Reading a nanobody interface, substitution by substitution

The target is a bacterial AlpA family phage regulatory protein: MAKGTASSAAGTIPDALKNFDQLPSSGFVRQPIVESLYSISGATVWRWSKTGRIPKPTKLSAGITAWNVGELRQSLAAQ

The starting nanobody is: EVQLVESGGGLVQAGGSLRLSCVASGISSLSNYMAWYRQPPGNERDWVATIIGRRTYYADSVKGRFTVSRDNAKNTLYLQMNSLEPEDTATYYCWDGNKRIWGQGTLVTVSS

Structure prediction before any mutation:
């Protein structure tokens, strides 16, 4: 778990990209990082996930939904 | 095989400017997701800027002074660095976020 560098709070978007670059492709990220990667709102993240424009999320456990890093990298490369 | 090669580093006085370049060798293109990192002497590699398509993101320490851009026709990534400060002294690396490869680095030294 990232200490103090993985927060989705104000001013954390640049740190989220640094953390994303360092994550293994088998890793997962939560919604704020997906918003940053595509420069979209949370509502759009969910809508695009449903339509397949971006990878669908995985429910890692109750109340925890996240996106696979490797799938996001492949999606971003295709743009 | 793909290599990233940075250039444009050198010695510059505080307040000065430099433009760094990163080119991909061979028949491969730069990825849609590219970044610049820097490693100050004796320190860990720090994130500087990311470009995804036309979207750009900057570390707070360089925001307003540095500009990342790309020229797809020349297969080249740029980092324009203005108002340089001694704490910007570092080896600057190009990072391809899709291929997950680093360039060899170009040294920037900012003297006071």
């Amino acid at each position: 778990m990232a200490k103090g560098t993985a927060s989705s709070a104000a001013g954390t978007i640049p740190d989220a990209l640094k953390n994303f670059d360092q994550l293994p492709s088998s890793g997962f990220v939560r919604q704020p990082i997906v918003e940053s990667l595509y420069s979209i709102s949370g509502a759009t993240v969910w809508r695009w996930s449903k339509t397949g424009r971006i990878p669908k999320p995985t429910k890692l456990s109750a109340g925890i939904t996240a996106w696979n890093v490797g799938e996001l990298r492949q999606s971003l490369a295709a743009q | 095989e793909v290599q990233l090669v940075e250039s444009g580093g050198g010695l510059v006085q505080a307040g000065g400017s430099l433009r760094l370049s990163c080119v991909a060798s061979g028949i491969s293109s730069l990825s849609n997701y590219m970044a610049w990192y820097r490693q100050p002497p004796g320190n860990e590699r720090d994130w500087v800027a990311t470009i995804i398509g036309r979207r750009t993101y900057y570390a707070d320490s360089v925001k307003g002074r540095f500009t990342v851009s790309r020229d797809n026709a020349k297969n080249t990534l740029y980092l324009q660095m203005n108002s340089l400060e001694p704490e910007d002294t570092a080896t600057y690396y190009c990072w391809d976020g899709n291929k997950r490869i680093w360039g060899q680095g170009t040294l920037v030294t900012v003297s006071s």

The site is largely helical, spanning target residues Ile13 to Ser25, Ser36 to Ser39, and Arg73 to Gln79. Numbering is sequential along each chain, rather than by an antibody scheme. All structures and outcomes here come from computer prediction, not from experiment. Substitutions are always in the binder, and each trial is compared with the baseline, the best design so far.

1. Asn32Gly removes a CDR1 side chain from a residue that hydrogen bonds to the backbone of target Leu76. Predicted binding is stronger, and this becomes the baseline. Gly32 makes a backbone-to-backbone hydrogen bond with target Ala77, which binder Ser31 now also contacts. Glycine probably lets the two main chains approach more closely.

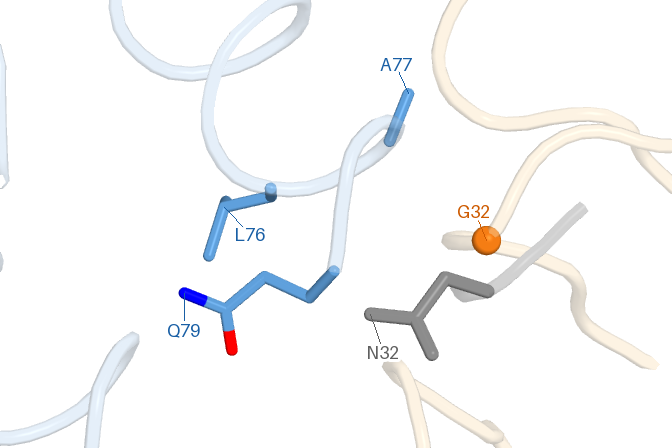
Asn32Gly beside target Leu76, Ala77 and Gln79, with old side chains gray, new ones orange and target residues blue. Dashes in these pictures mark polar contacts in a single prediction; the text goes by what most predictions agree on, which may be fewer bonds.

2. Gly53Leu enlarges a CDR2 residue that only grazes target Gln79. The variant is predicted to bind much worse and is discarded. No reliable pose emerges; leucine may lack room, or the loop may need glycine's backbone flexibility.

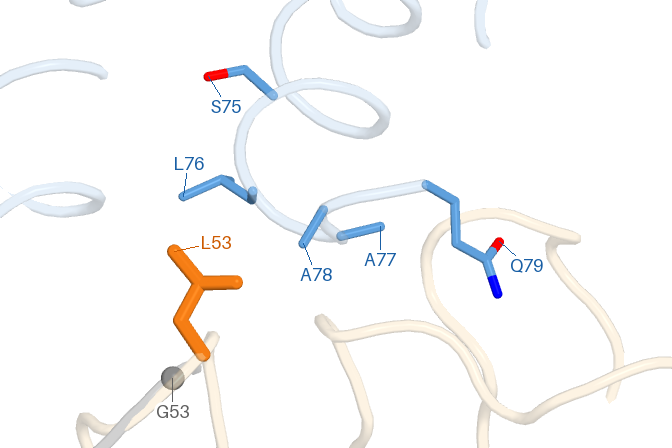
Gly53Leu near target Ser75 through Gln79.

3. Arg55Asn/Tyr58Met/Trp95Tyr alters two CDR2 residues and one in CDR3. Arg55 hydrogen bonds to the backbone of target Leu37 and rests against target Tyr38, Tyr58 brushes target Pro14, and Trp95 covers target Asp21. Predicted binding is far weaker, so the baseline stands. The pose is uncertain, though lost reach at 55 or lost ring surface at 95 could be responsible.

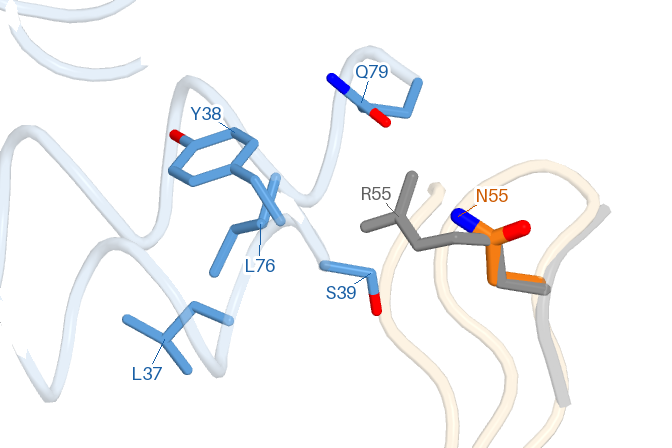
Arg55Asn overlaid on the baseline pose, near target Leu37, Tyr38 and Ser39.

4. Tyr57Val/Gly97Asn/Arg100Gln changes CDR2 and CDR3. Tyr57 lies against target Ile13 and Leu17, and Gly97 skims target Arg73. Arg100 hydrogen bonds to the backbone of target Asp21 and Leu23, while pressing against the like-charged Arg73. This design is predicted to bind better, and all three substitutions carry forward.

Val57 keeps its hydrophobic partners and adds target Pro14. Asn97 hydrogen bonds to target Asp21 and contacts Arg73, to which Gln100 now hydrogen bonds. Elsewhere, binder Tyr33 and Arg55 gain hydrogen bonds to the target backbone at Leu17 and Ser36, respectively, while contacts with target Leu76 (from Ile52) and Tyr38 (from Arg55) lapse. Closer packing, new hydrogen bonds and relieved repulsion could each contribute.

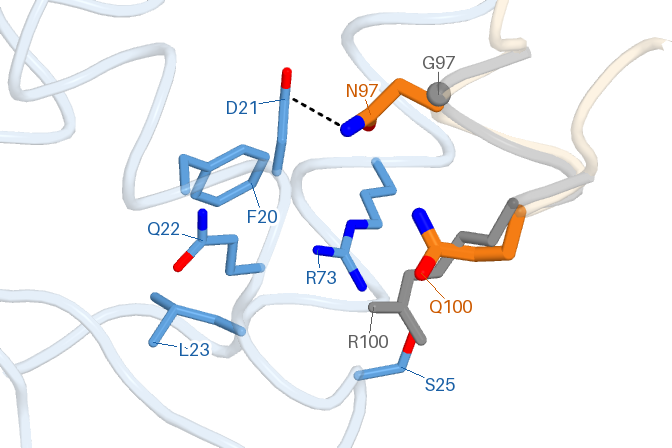
Arg100Gln and Gly97Asn with target Phe20, Asp21, Leu23 and Arg73.

5. Ile52Tyr/Trp95Tyr/Gln100Asp replaces residues touching target Gln79, Asp21 and Arg73, respectively. Predicted binding is much weaker, and the baseline stays. Without a trustworthy pose, the cause is unclear. Aspartate might seem a natural partner for target Arg73, but it also brings negative charge toward Asp21.

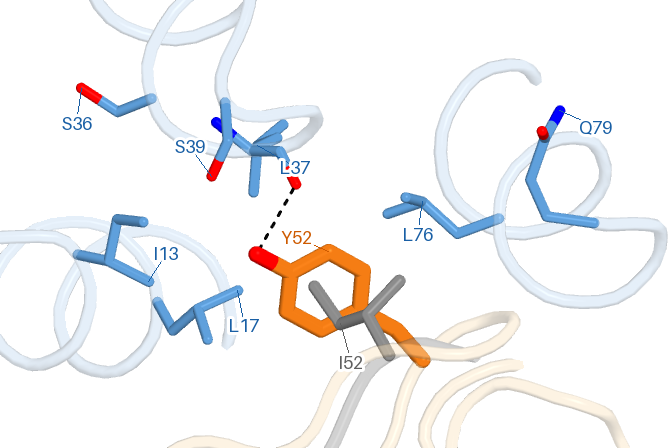
Ile52Tyr near target Leu37, Leu76 and Gln79.

6. Ile52Tyr/Gly53Lys/Asn98Pro enlarges two CDR2 residues beside target Gln79 and replaces a CDR3 contact with target Ala77. The combination is predicted to bind far worse and is dropped. It has no dependable placement, perhaps because CDR2 becomes crowded or proline constrains CDR3.

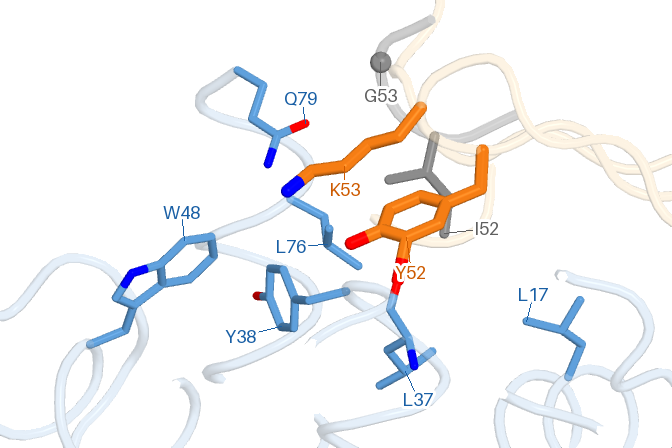
Ile52Tyr and Gly53Lys near target Leu37, Tyr38, Leu76 and Gln79.

7. Gly32Trp/Tyr33Trp/Trp95Asn alters the backbone partner of target Ala77 and two aromatics on target Asp21. Tyr33 also hydrogen bonds to Asp21 and the Leu17 backbone, and lies against Phe20 and Leu76, all on the target. Predicted binding is far weaker; nothing is kept. The model cannot settle on a pose, plausibly because CDR1 gains bulk while Asp21 loses a hydroxyl partner and a covering ring.

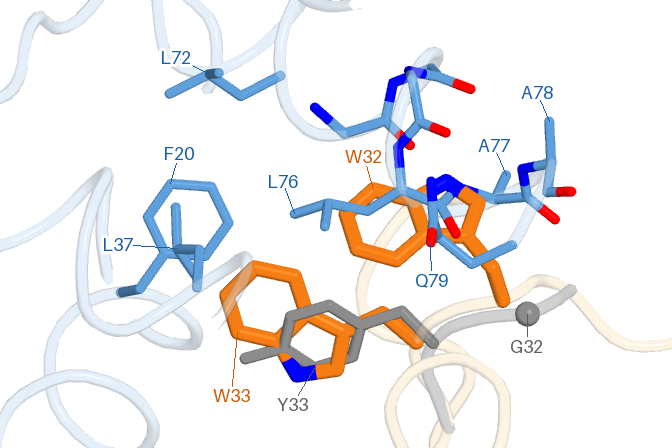
Tyr33Trp and Gly32Trp overlaid on the baseline pose, near target Phe20, Leu76 and Ala77.

8. Tyr33Phe/Trp95Asn/Gln100Glu changes the same two aromatics and the residue hydrogen bonded to target Arg73. The variant is predicted to bind much worse, leaving the baseline in place. No credible pose results. Phenylalanine preserves the ring but cannot donate a hydrogen bond to target Asp21, although that loss is not isolated here.

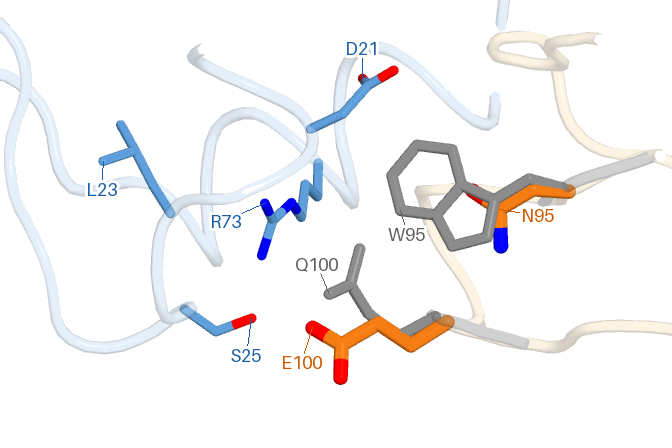
Gln100Glu and Trp95Asn overlaid on the baseline pose, with target Asp21 and Arg73.

9. Ala35Ser/Thr50Phe/Gly53Asp involves Thr50, which sits against target Leu17, and two small residues that lightly touch target Asp21 and Gln79. Much weaker predicted binding rules the set out. The complex is poorly defined; phenylalanine may overfill the space at Leu17, and Gly53 is again lost.

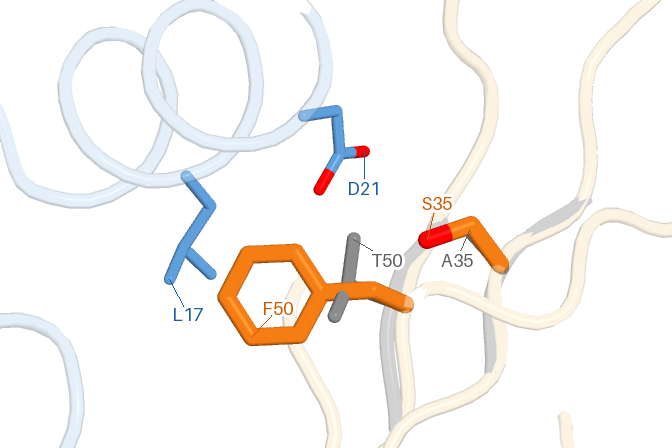
Thr50Phe and Ala35Ser overlaid on the baseline pose, with target Leu17 and Asp21.

10. Val57Tyr/Asn98Leu/Gln100Asp restores tyrosine at the target's Ile13, Pro14 and Leu17 patch, and changes the contacts with target Ala77 and Arg73. It is predicted to bind far worse and is set aside. No convincing pose is found. Every variant with an acid at 100 has fared badly, though always with other substitutions present.

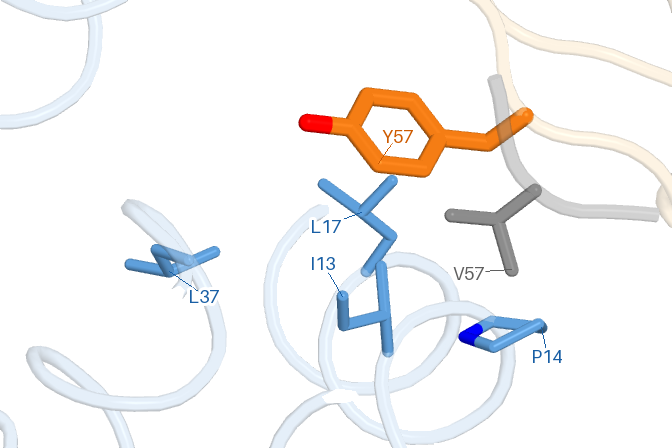
Val57Tyr with target Ile13, Pro14, Leu17 and Leu37.

11. Asn98Phe puts a ring on the CDR3 residue touching target Ala77. Predicted binding is weaker, so Asn98 stays. Phe98 reaches target Arg73, Gln74 and Ala77, and binder Ile52 regains target Leu76. However, binder Tyr33 loses its hydrogen bond to target Leu17 and its packing against Asp21, and binder Gln100 packs less against Arg73. The ring seems to gain contact at its neighbors' expense.

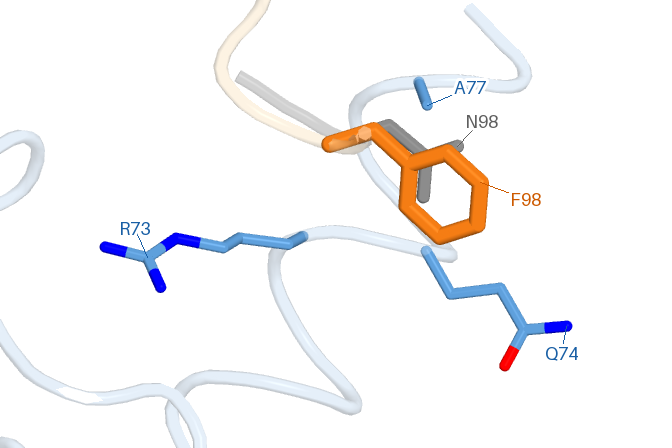
Asn98Phe with target Arg73, Gln74 and Ala77.

12. Gly32Asn returns the original residue to the position whose backbone bonds with target Ala77. The reversion is predicted to bind much worse and is rejected. Asn32 bonds to the backbone of target Leu76 instead and touches Ala77 and Gln79, while binder Ile52 loses Gln79. This supports the idea that close main-chain pairing matters more here than side-chain contact.

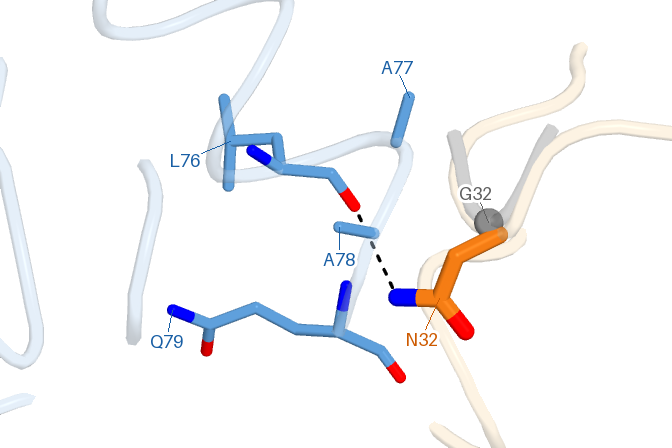
Gly32Asn beside target Leu76 through Gln79.

13. Asn98Leu/Lys99Arg/Gln100Arg rewrites part of CDR3. Asn98 touches target Ala77, Lys99 has no lasting target contact, and Gln100 hydrogen bonds to target Arg73. Predicted binding is stronger, giving a new baseline.

Leu98 spans target Arg73, Gln74 and Ala77, as phenylalanine did, but its smaller, more flexible side chain may fit more easily. Arg99 still has no steady partner, and binder Ser31 draws back from target Ala77. Arg100 hydrogen bonds to the backbone of target Leu23 despite the nearby charge of Arg73. Since improved designs have both removed and restored this arginine, neither change can be credited alone.

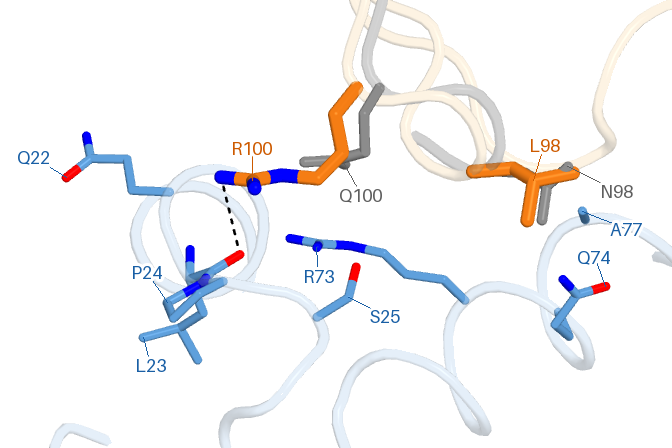
Gln100Arg and Asn98Leu with target Leu23, Arg73, Gln74 and Ala77.

14. Ser31Arg/Gly32Tyr/Arg55Leu enlarges two residues at target Ala77 and replaces Arg55, which bonds to the backbone of target Ser36 and Leu37 and contacts Ser39. The variant is predicted to bind far worse and goes no further. Its pose is unresolved, but leucine cannot make those side-chain hydrogen bonds, and tyrosine probably obstructs the close approach at 32.

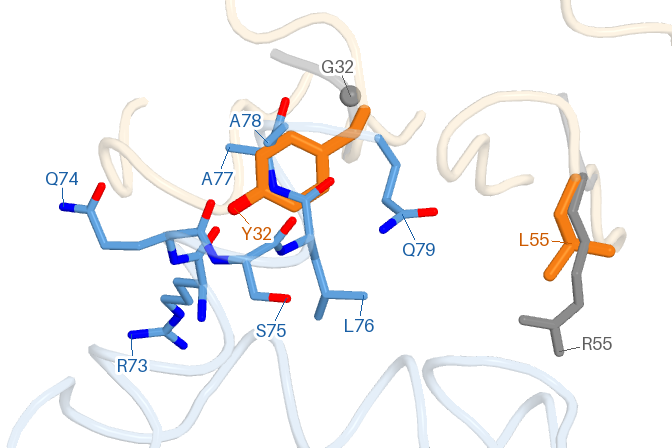
Arg55Leu and Gly32Tyr overlaid on the baseline pose, with target Arg73 through Gln79.

15. Ser31Phe/Gly53Ala/Leu98Phe adds bulk at slight contacts with target Ala77 and Gln79, and at the residue spanning target Arg73, Gln74 and Ala77. Predicted binding is much weaker, and the baseline holds. No reliable pose appears; earlier single substitutions cast suspicion on both Phe98 and the loss of Gly53.

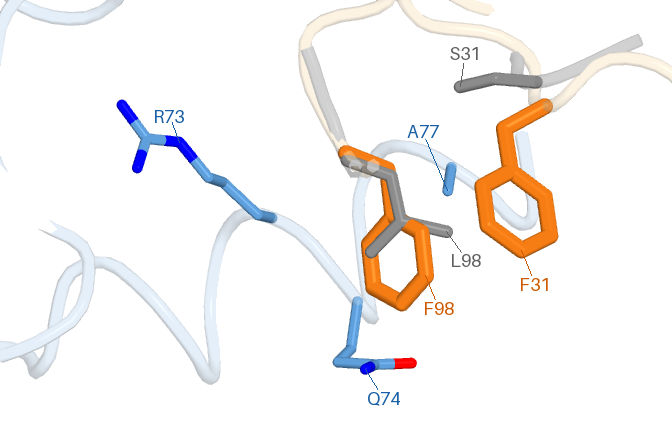
Leu98Phe and Ser31Phe overlaid on the baseline pose, with target Arg73, Gln74 and Ala77.

16. Thr50Pro/Arg55Asn/Val57Ser changes three CDR2 contacts: with target Leu17, with the Ser36 to Ser39 stretch, and with the Ile13 patch. This set is predicted to bind much worse and is abandoned. Its placement is uncertain. Proline may distort the strand, asparagine shortens the reach, and serine offers little hydrophobic surface.

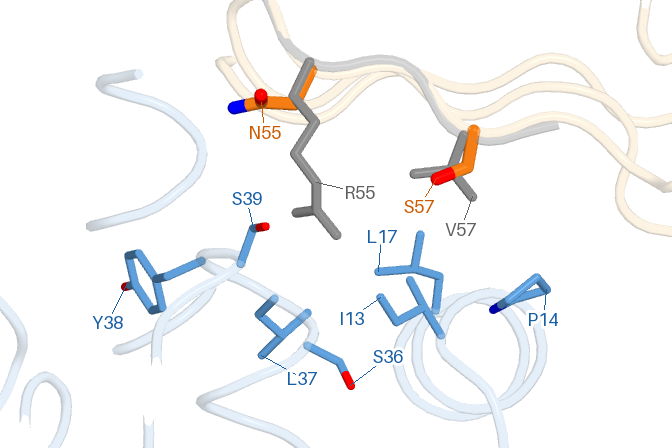
Arg55Asn and Val57Ser overlaid on the baseline pose, near target Ile13, Leu17, Ser36 and Leu37.

17. Gly32Arg puts a long side chain on the backbone partner of target Ala77. Predicted binding is far weaker, so glycine remains. Arg32 touches target Ala77, Ala78 and Gln79, but the backbone hydrogen bond disappears and binder Ile52 loses Gln79. As with asparagine, the side chain apparently displaces more useful interactions.

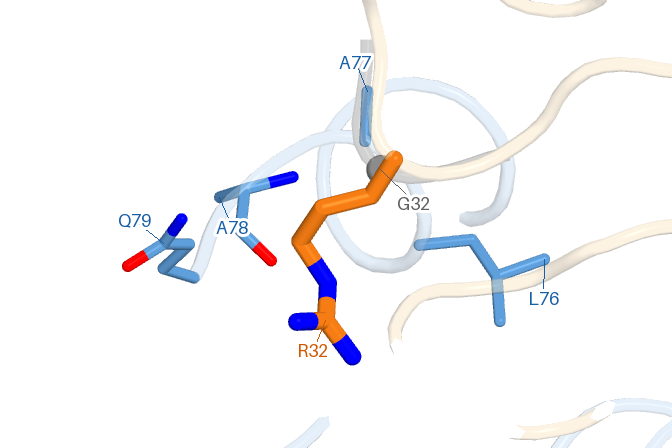
Gly32Arg beside target Leu76 through Gln79.

18. Tyr33Trp/Leu98Ala/Arg100Pro replaces residues engaging target Asp21, Ala77 and Leu23, respectively, among other partners. The variant is predicted to bind far worse and is not adopted. No clear pose forms, possibly reflecting the lost hydroxyl, reduced packing or a kinked CDR3.

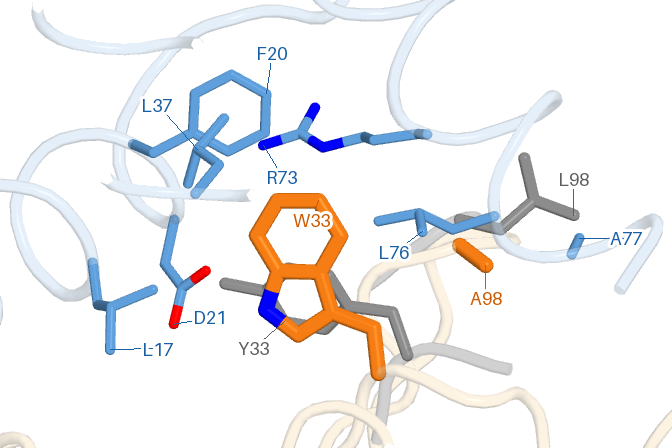
Tyr33Trp and Leu98Ala near target Phe20, Asp21, Arg73 and Ala77.

The best design comes from trial 13 and carries Asn32Gly/Tyr57Val/Gly97Asn/Asn98Leu/Lys99Arg. It is predicted to bind far better than the start, with a confidently modelled interface.

Its sequence is: EVQLVESGGGLVQAGGSLRLSCVASGISSLSGYMAWYRQPPGNERDWVATIIGRRTVYADSVKGRFTVSRDNAKNTLYLQMNSLEPEDTATYYCWDNLRRIWGQGTLVTVSS

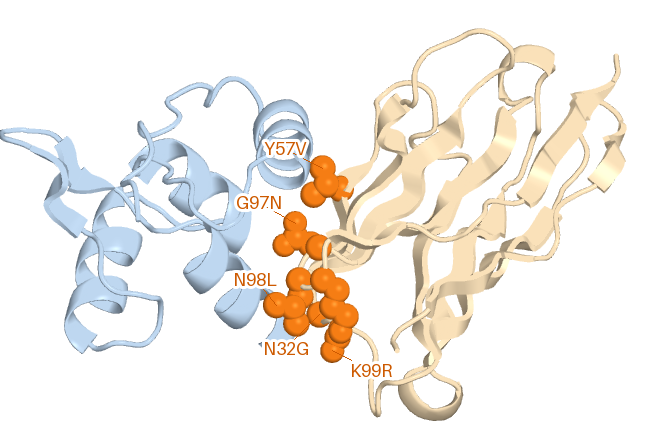
The final complex, with the target pale blue, the binder pale orange and side chains that differ from the start as orange spheres.

The predictions favor a binder that surrounds target Asp21 with hydrogen bond donors, here Tyr33, Tyr37, Trp95 and Asn97. They favor modest side chains, Thr50 and Val57, on the target's hydrophobic patch around Leu17, with framework Trp47 against target Pro14 and Lys18. Binder Ile52 meets target Gln79, Leu98 lies along the helix bearing target Ala77, and the long Arg55 reaches the backbone of target Ser36 and Leu37. Position 100 accommodates arginine or glutamine.

The clearest predicted preferences, supported by single substitutions, are glycine at binder position 32, glycine over leucine at 53, and avoiding phenylalanine at 98. Acids at 100 and replacements of Tyr33, Arg55 or Trp95 also look unfavorable, although they appear only in combinations.